User: The target is the anaerobic ribonucleoside-triphosphate reductase-activating protein from Bacillales, possibly just one domain of it.

Target sequence: MNPVATACILDIRHDSVVDGAGLRSVVFFAGCPHHCPGCHNPESWHEENGRQIDVQAIIDELLDNPLTNVTLSGGEPFSQARAAKIIATACKKAGKDIWVFTGWTKEELLEREDPDELALLFTADTLVDGRFDQNQIDTTPSFRGSTNQRILSRPFS

Starting minibinder sequence: QKVEAEQIGKNRVRVKLYLADPYRPGGFFFADEVIVSRKELKRIAEYVIRRSKRENQLLSIELEEFGEDGLSLKIVVQPQ

Predicted complex (target, then binder):
Amino acid sequence: MNPVATACILDIRHDSVVDGAGLRSVVFFAGCPHHCPGCHNPESWHEENGRQIDVQAIIDELLDNPLTNVTLSGGEPFSQARAAKIIATACKKAGKDIWVFTGWTKEELLEREDPDELALLFTADTLVDGRFDQNQIDTTPSFRGSTNQRILSRPFS
Amino acid sequence: QKVEAEQIGKNRVRVKLYLADPYRPGGFFFADEVIVSRKELKRIAEYVIRRSKRENQLLSIELEEFGEDGLSLKIVVQPQ
């Protein structure tokens, strides 16, 4: 079996100040099962809006930028947990801080007991969990869209 | 983009990162601060040079040396 991993992504954006603490390079995954009403990026719901790319190419682009740490976001990174964990692990080994945004809660991910999802979860330095809720919009500079979402730093207790 | 670096120890450099203000030409806002090694600073400088060439931007670099272990580096990259 060929071990070349791929991911379906919308974009990689560099030098963001709005997708986690500090200056970040952000991977926007394509595909999201949550479809939250009022979502800021509904194009991310559909895998067909993304492009397939080798995971190593994503890693190379992220590591080429020495100014940034890394955020995994977009649609739902946990829908591509194997690819996301490989990216996160490589970036962490290179000394980068890892933020992951997800519509799942930490409790939901733990209950799912998927090995790749758990690996991604425990590689992250910060998890922003929970589905966007347009009835609870957070207007503060907090990196979350709604107040029901949580910003969890490792260890996730 | 503007990068300011100040040596704060033998192998510790404080790097302040600024981004161009899209609504104020010539303006910058503070984006991040990190502590890096001298090797990491070299990588940052090489990346900024490579990026400035790729984007056809003006590059200005200033070096200032202070006393023991003191070094100040300012890199400014601006659109032409």
């Amino acid at each position: 079996m060929n071990p070349v991993a791929t991911a379906c992504i919308l974009d990689i954006r560099h030098d963001s100040v709005v997708d986690g603490a500090g200056l970040r390079s952000v991977v926007f995954f394509a595909g999201c099962p949550h479809h939250c009403p009022g979502c800021h990026n509904p194009e991310s719901w559909h895998e067909e809006n993304g492009r397939q790319i080798d995971v190593q190419a994503i890693i190379d682009e992220l590591l080429d930028n020495p100014l940034t740490n890394v955020t995994l976001s977009g649609g739902e990174p946990f829908s591509q947990a194997r690819a996301a964990k490989i990216i996160a692990t490589a970036c962490k080994k290179a000394g980068k801080d890892i933020w992951v945004f997800t519509g799942w809660t930490k409790e939901e991910l733990l209950e799912r007991e998927d090995p790749d999802e758990l690996a991604l979860l425990f590689t992250a330095d910060t998890l922003v969990d929970g589905r966007f809720d347009q009835n609870q919009i957070d207007t503060t500079p907090s990196f979350r869209g709604s107040t029901n979402q949580r910003i969890l730093s490792r260890p996730f207790s | 983009q503007k990068v300011e670096a100040e040596q704060i120890g033998k192998n510790r450099v404080r790097v302040k990162l600024y981004l161009a203000d899209p609504y104020r030409p010539g303006g910058f806002f503070f984006a991040d601060e990190v502590i890096v090694s001298r090797k990491e600073l070299k990588r940052i400088a090489e990346y900024v040079i490579r990026r400035s060439k790729r984007e056809n931007q003006l590059l200005s670099i200033e070096l200032e040396e202070f006393g023991e272990d003191g070094l100040s580096l300012k890199i400014v990259v601006q659109p032409q």

All structures and binding effects here are computed rather than measured.

The first step is D32Y. The binder's Asp32, on strand 3, rests against target Gly22 and Leu23 and hydrogen-bonds to the Leu23 backbone. What does tyrosine do there?

Expert: Predicted binding is weaker, so the starting sequence remains the working design. The variant has no reliable placement on the target. A large ring probably cannot reproduce the backbone hydrogen bond made by the short aspartate.

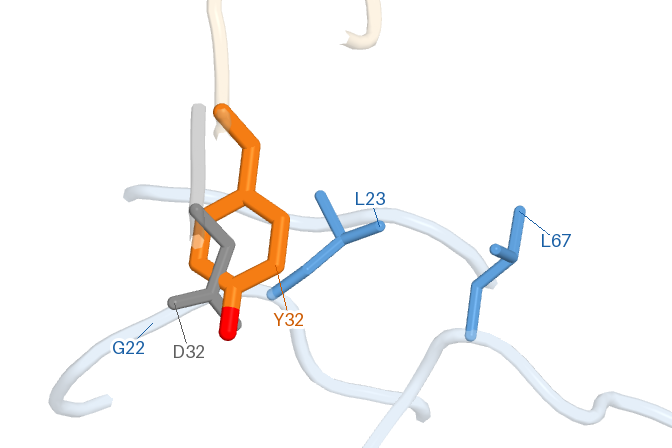
D32Y, with the old side chain in gray, the new one in orange, and target Gly22, Leu23 and Leu67 in blue. Each close-up shows one of several predicted models, with close polar atoms joined by dashes; the text goes by what most predictions agree on, which may be fewer bonds.

User: What about R43Y? Arg43, on the binder's helix 1, hydrogen-bonds to the backbone of target Leu63.

Expert: This swap is predicted to be harmful and is dropped. Its contacts are uncertain, but a rigid tyrosine may be unable to reach the backbone as a long, flexible arginine does.

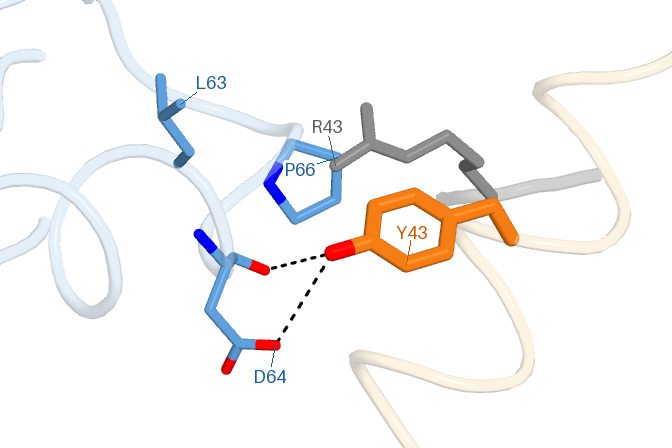
R43Y beside target Leu63, Asp64 and Pro66.

User: On the same helix, Tyr47 lies along target Asp64, Asn65, Pro66 and Leu67. How does Y47H fare?

Expert: It weakens predicted binding, and tyrosine stays. No clear binding arrangement emerges. Histidine keeps a ring, but a smaller, more polar one that likely covers this stretch less well.

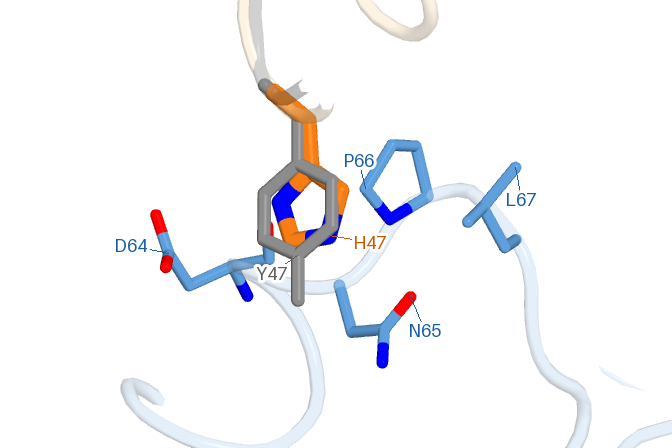
Y47H with target Asp64, Asn65, Pro66 and Leu67.

User: Suppose Y47L replaces that ring against target Asp64 through Leu67?

Expert: Predicted binding is weaker than for the working design, and the variant's position is unsettled. Leucine is hydrophobic but lacks tyrosine's flat face and hydroxyl, which suggests that hydrophobicity alone is not enough here.

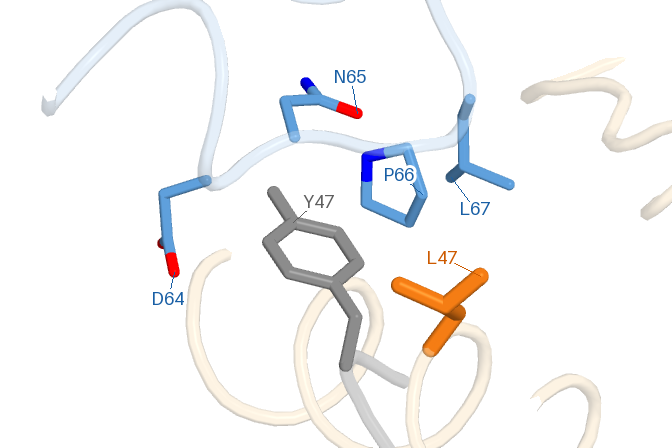
Y47L overlaid on the earlier design's pose, beside target Asp64 through Leu67.

User: V77K changes the binder's strand 5, where Val77 has no consistent contact with the target. Does that matter?

Expert: The swap is predicted to be harmful, so valine is retained. The complex is uncertain, and contacts do not explain the loss. Valine suits strands, so lysine might unsettle the binder's own fold.

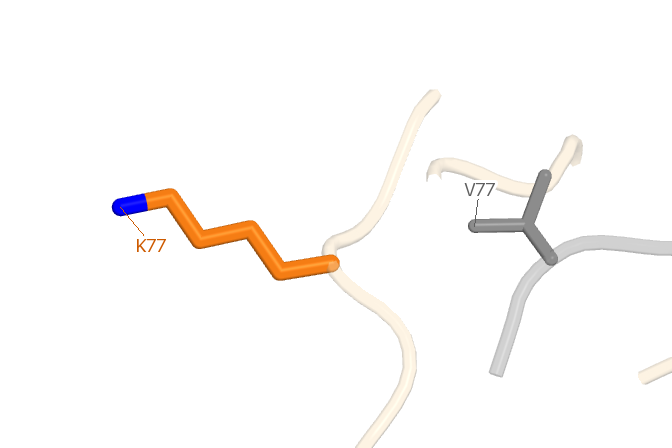
V77K overlaid on the earlier design's pose, with no target residue near enough to draw.

User: Binder Arg50, on helix 1, forms a salt bridge with target Asp64. What happens with R50F?

Expert: Predicted binding weakens, and the working design keeps arginine. The variant cannot be placed with confidence. Phenylalanine has no charge to offer the aspartate, so losing the salt bridge is the likely cost.

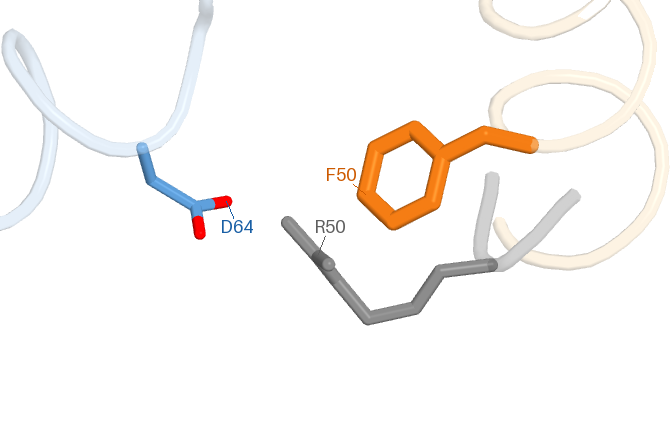
R50F next to target Asp64.

User: And Y47R, in place of the tyrosine covering target Asp64 through Leu67?

Expert: Arginine is predicted to be harmful here, with no dependable picture of its contacts. It could in principle pair with a nearby acidic residue, but that possibility apparently does not make up for the ring.

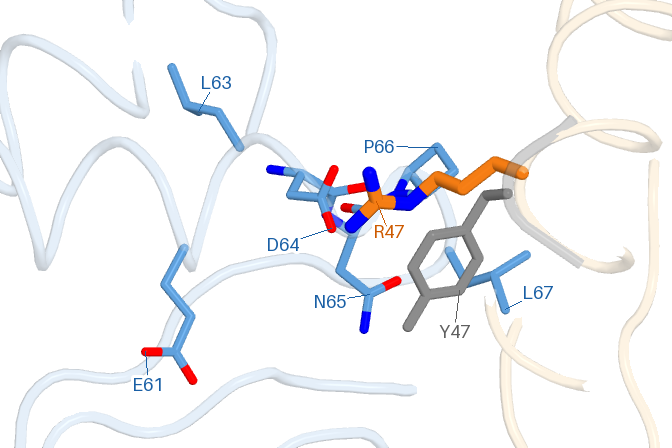
Y47R overlaid on the earlier design's pose, with target Glu61 and Leu63 through Leu67.

User: The next step is A31M. Ala31, on the binder's strand 3, only grazes target Val17, Gly22 and Leu23. What comes of it?

Expert: Predicted binding is weaker, and alanine is kept. The model gives no firm position for the variant. There may be too little room for methionine so close to the target, where it could disturb the neighboring binder Asp32.

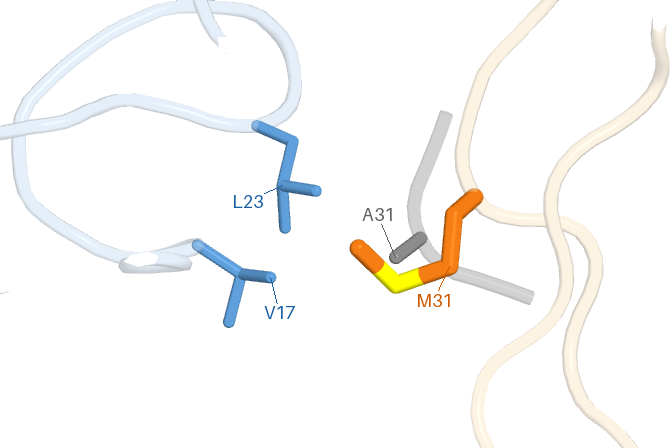
A31M beside target Val17 and Leu23.

User: Ile44, on the binder's helix 1, nestles against target Pro66 and Leu67. What is the effect of I44H?

Expert: Binding is predicted to be weaker, so isoleucine stays. How the variant would sit is unclear. Both target side chains are nonpolar, and a polar ring probably matches them poorly in shape and chemistry.

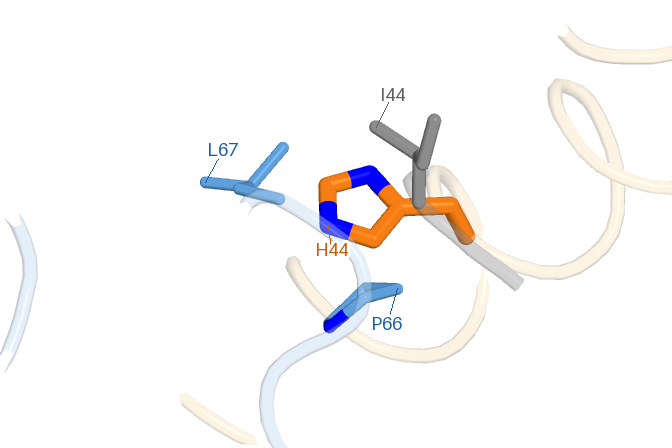
I44H overlaid on the earlier design's pose, with target Pro66 and Leu67.

User: Y47K puts lysine where the binder's tyrosine meets target Asp64 through Leu67. How does that compare?

Expert: The swap is predicted to be harmful and is set aside, its contacts unresolved. Histidine, leucine, arginine and lysine all fall short here, which suggests that this stretch of the target prefers the broad aromatic face of tyrosine.

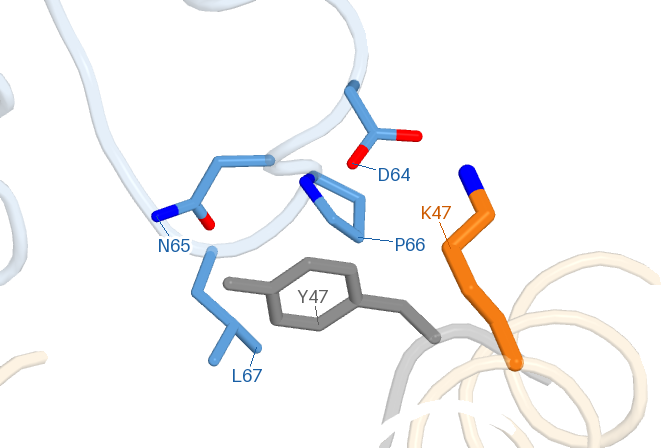
Y47K overlaid on the earlier design's pose, next to target Asp64 through Leu67.

User: What about L17E? Leu17, on the binder's strand 2, sits against target Leu23 and Leu67.

Expert: Glutamate gives weaker predicted binding, leaving the working design unchanged. No trustworthy complex emerges. Burying a negative charge beside two leucines is likely costly, since it gives up water without gaining a partner.

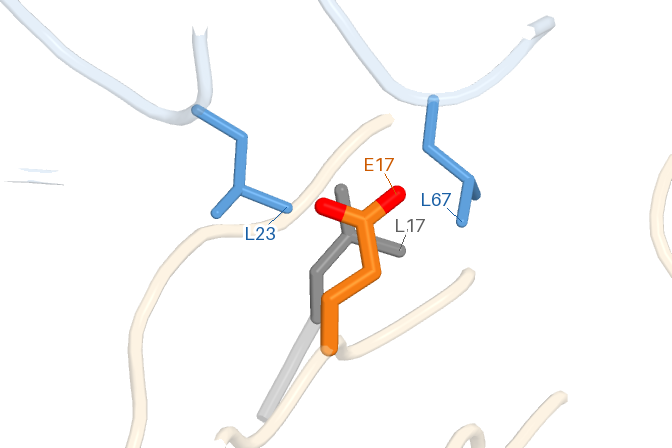
L17E with target Leu23 and Leu67.

User: S52A alters the binder's helix 1 at a serine that makes no lasting contact with the target. What is the result?

Expert: Predicted binding is stronger, and S52A joins the working design. Ala52 has no regular target contact either, but binder Arg43 now leans on target Pro66. Alanine favors helices more than serine does, so it may act indirectly by steadying the helix that carries Arg43, Ile44 and Tyr47.

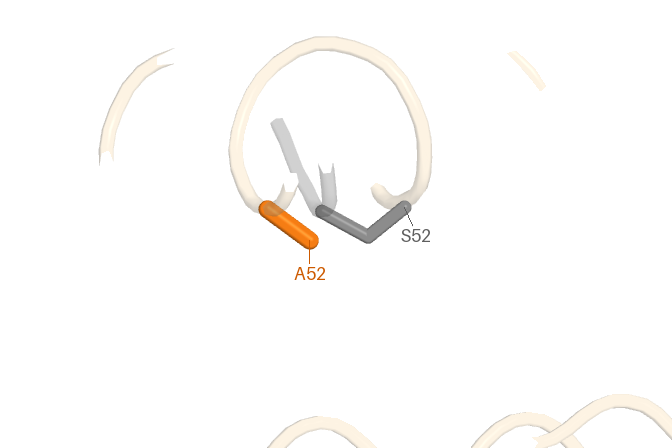
S52A, with no target residue close enough to draw.

User: With Ala52 in place, the next swap is I44L, at the isoleucine touching target Pro66 and Leu67. How does it do?

Expert: Predicted binding is much weaker, so the swap is discarded. The variant finds no convincing placement. Leucine has the same size and similar hydrophobicity but branches farther from the backbone, so the fit here seems to depend on exact shape.

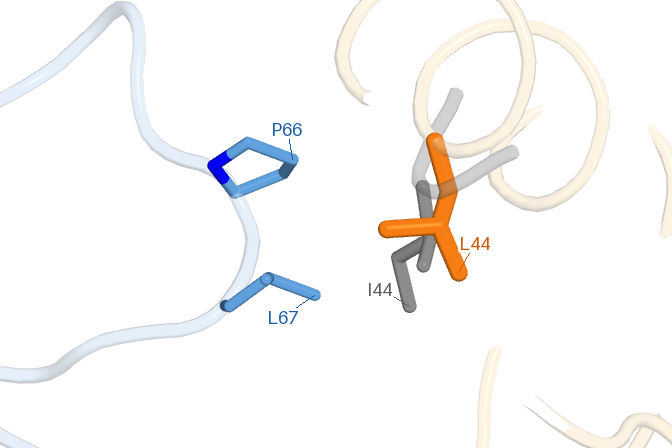
I44L beside target Pro66 and Leu67.

User: Val48, also on the binder's helix 1, just brushes target Leu67. What does V48D do?

Expert: It is predicted to be very harmful, and valine remains. The new contacts cannot be read reliably. Although the old contact is light, aspartate would put a charge beside a nonpolar target residue, and it is also a poor helix former; either could contribute.

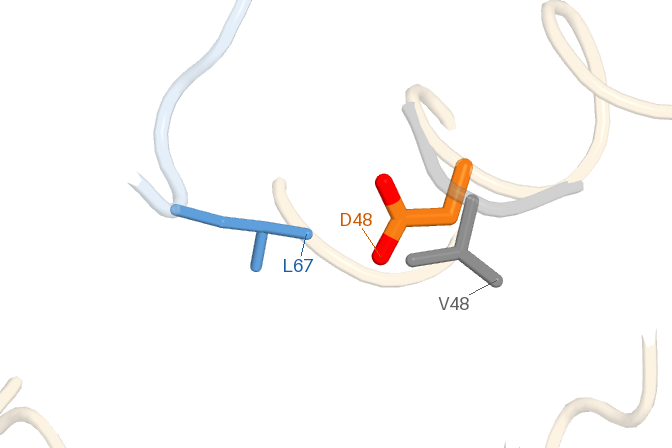
V48D overlaid on the earlier design's pose, next to target Leu67.

User: Q1M changes the binder's first residue, on strand 1. Gln1 makes only glancing contact with target Asp15 and Leu67. What is the outcome?

Expert: This swap is predicted to be helpful, and the working design now carries Q1M + S52A. Met1 settles against target Leu67, and binder Val48 comes into fuller contact with that same leucine. A flexible nonpolar side chain probably fills out the hydrophobic cluster around Leu67 better than glutamine's amide does.

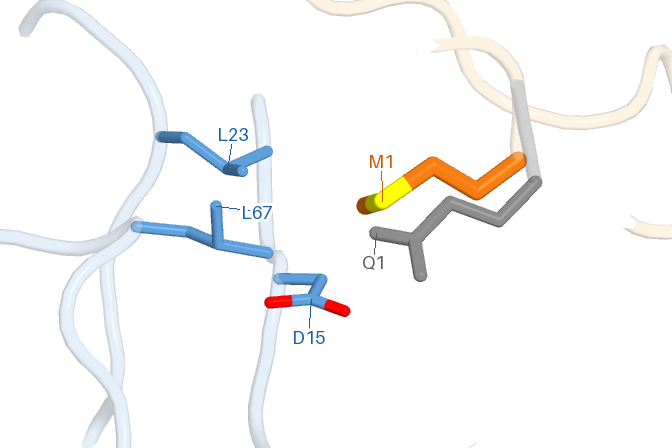
Q1M with target Asp15, Leu23 and Leu67.

User: How does Y47L fare in this background? Binder Tyr47 now covers target Asp64 through Leu67 and also hydrogen-bonds to Asn65.

Expert: Predicted binding is far weaker, so tyrosine is kept. The leucine variant again lacks a well-defined position. It offers neither the ring nor a side-chain hydrogen bond, and the two accepted swaps apparently cannot compensate.

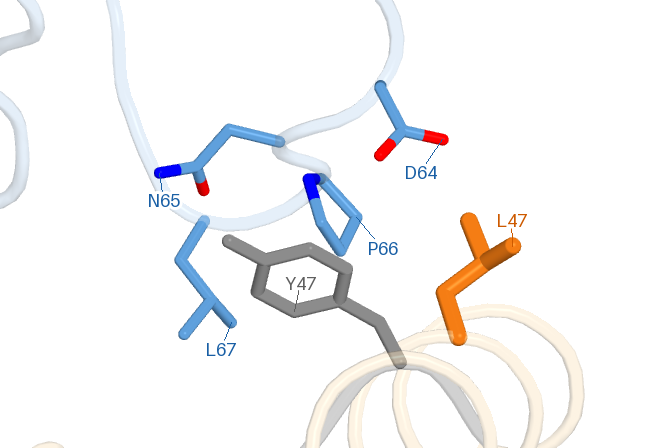
Y47L beside target Asp64, Asn65, Pro66 and Leu67.

User: And I44Y, where the binder's isoleucine meets target Pro66 and Leu67?

Expert: Tyrosine is predicted to be strongly harmful and is not adopted. It still touches Pro66 and Leu67, but binder Met1 and Leu17 lose contact with target Leu67, and binder Leu19 loses target Leu23. The bulkier ring may hold the binder's strands away from the target, preserving its own contacts at the expense of theirs.

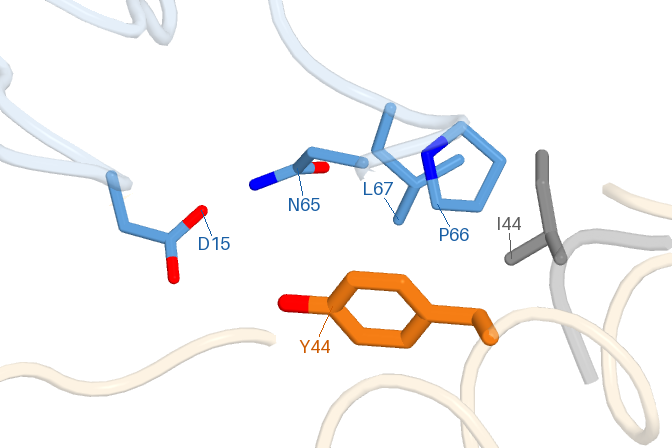
I44Y with target Asp15, Asn65, Pro66 and Leu67.

User: D32F replaces the binder aspartate that touches target Gly22 and Leu23 and hydrogen-bonds to the Leu23 backbone. What follows?

Expert: Predicted binding is weaker, and aspartate stays. Phe32 rests on target Leu23, but the hydrogen bond and the Gly22 contact are gone. Binder Leu17 gains contact with Leu23 while Leu19 loses it, and binder Val48 loses its hold on target Leu67. As with tyrosine at this position, a large ring seems a poor trade for a short side chain that can hydrogen-bond to the backbone.

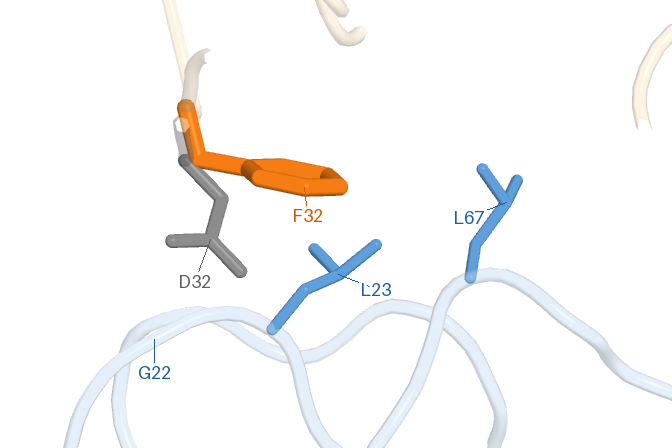
D32F next to target Gly22, Leu23 and Leu67.

User: Val34, on the binder's strand 3, has no persistent contact with the target. What does V34K do?

Expert: It makes predicted binding stronger and enters the working design. Lys34 hydrogen-bonds to the backbone of target Pro66 and Leu67. Its length probably lets the terminal amino group reach carbonyl oxygens on this loop, which the short, nonpolar valine cannot use.

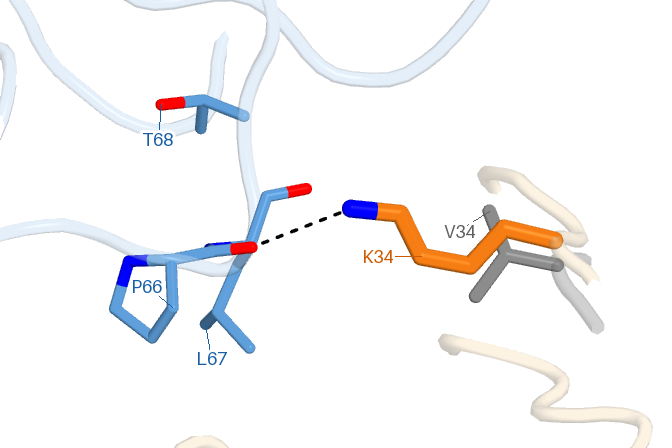
V34K beside target Pro66, Leu67 and Thr68.

User: Which design is best overall?

Expert: The one carrying Q1M + V34K + S52A, with much stronger predicted binding than the start and a confidently modelled interface.

Final minibinder sequence: MKVEAEQIGKNRVRVKLYLADPYRPGGFFFADEKIVSRKELKRIAEYVIRRAKRENQLLSIELEEFGEDGLSLKIVVQPQ

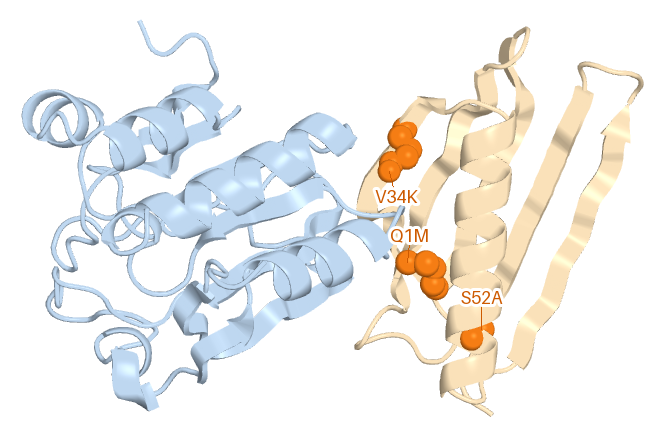
The whole final complex, with the target in pale blue, the binder in pale orange, and the side chains changed by Q1M + V34K + S52A as orange spheres.

User: What does this target want from a binder?

Expert: The predictions favor a closely fitted nonpolar surface around the target's Pro66 and Leu67 loop. On the binder, that means the branched shape of Ile44 and the broad ring of Tyr47, with Met1, Leu17 and Val48 gathered around target Leu67. Binder Leu19 and Phe29 extend the surface to target Leu23 and Val17, respectively, though no swap tests them.

They also favor polar links to the target's backbone: from the short Asp32 to Leu23, and from the long, basic Lys34 and Arg43, the first to Pro66 and Leu67 and the second to Leu63. Binder Arg50 supplies a positive charge for target Asp64, and the untested Arg51 does the same for Asp15. Away from the contacts, they prefer helix-friendly alanine at binder position 52 and valine over lysine at 77.

The predictions argue against acidic residues at binder positions 17 and 48, added bulk at 31, and aromatic rings in place of Asp32, Arg43 or Arg50. Ile44 and Tyr47 look best left alone, since every replacement tried, even leucine for isoleucine, weakens predicted binding.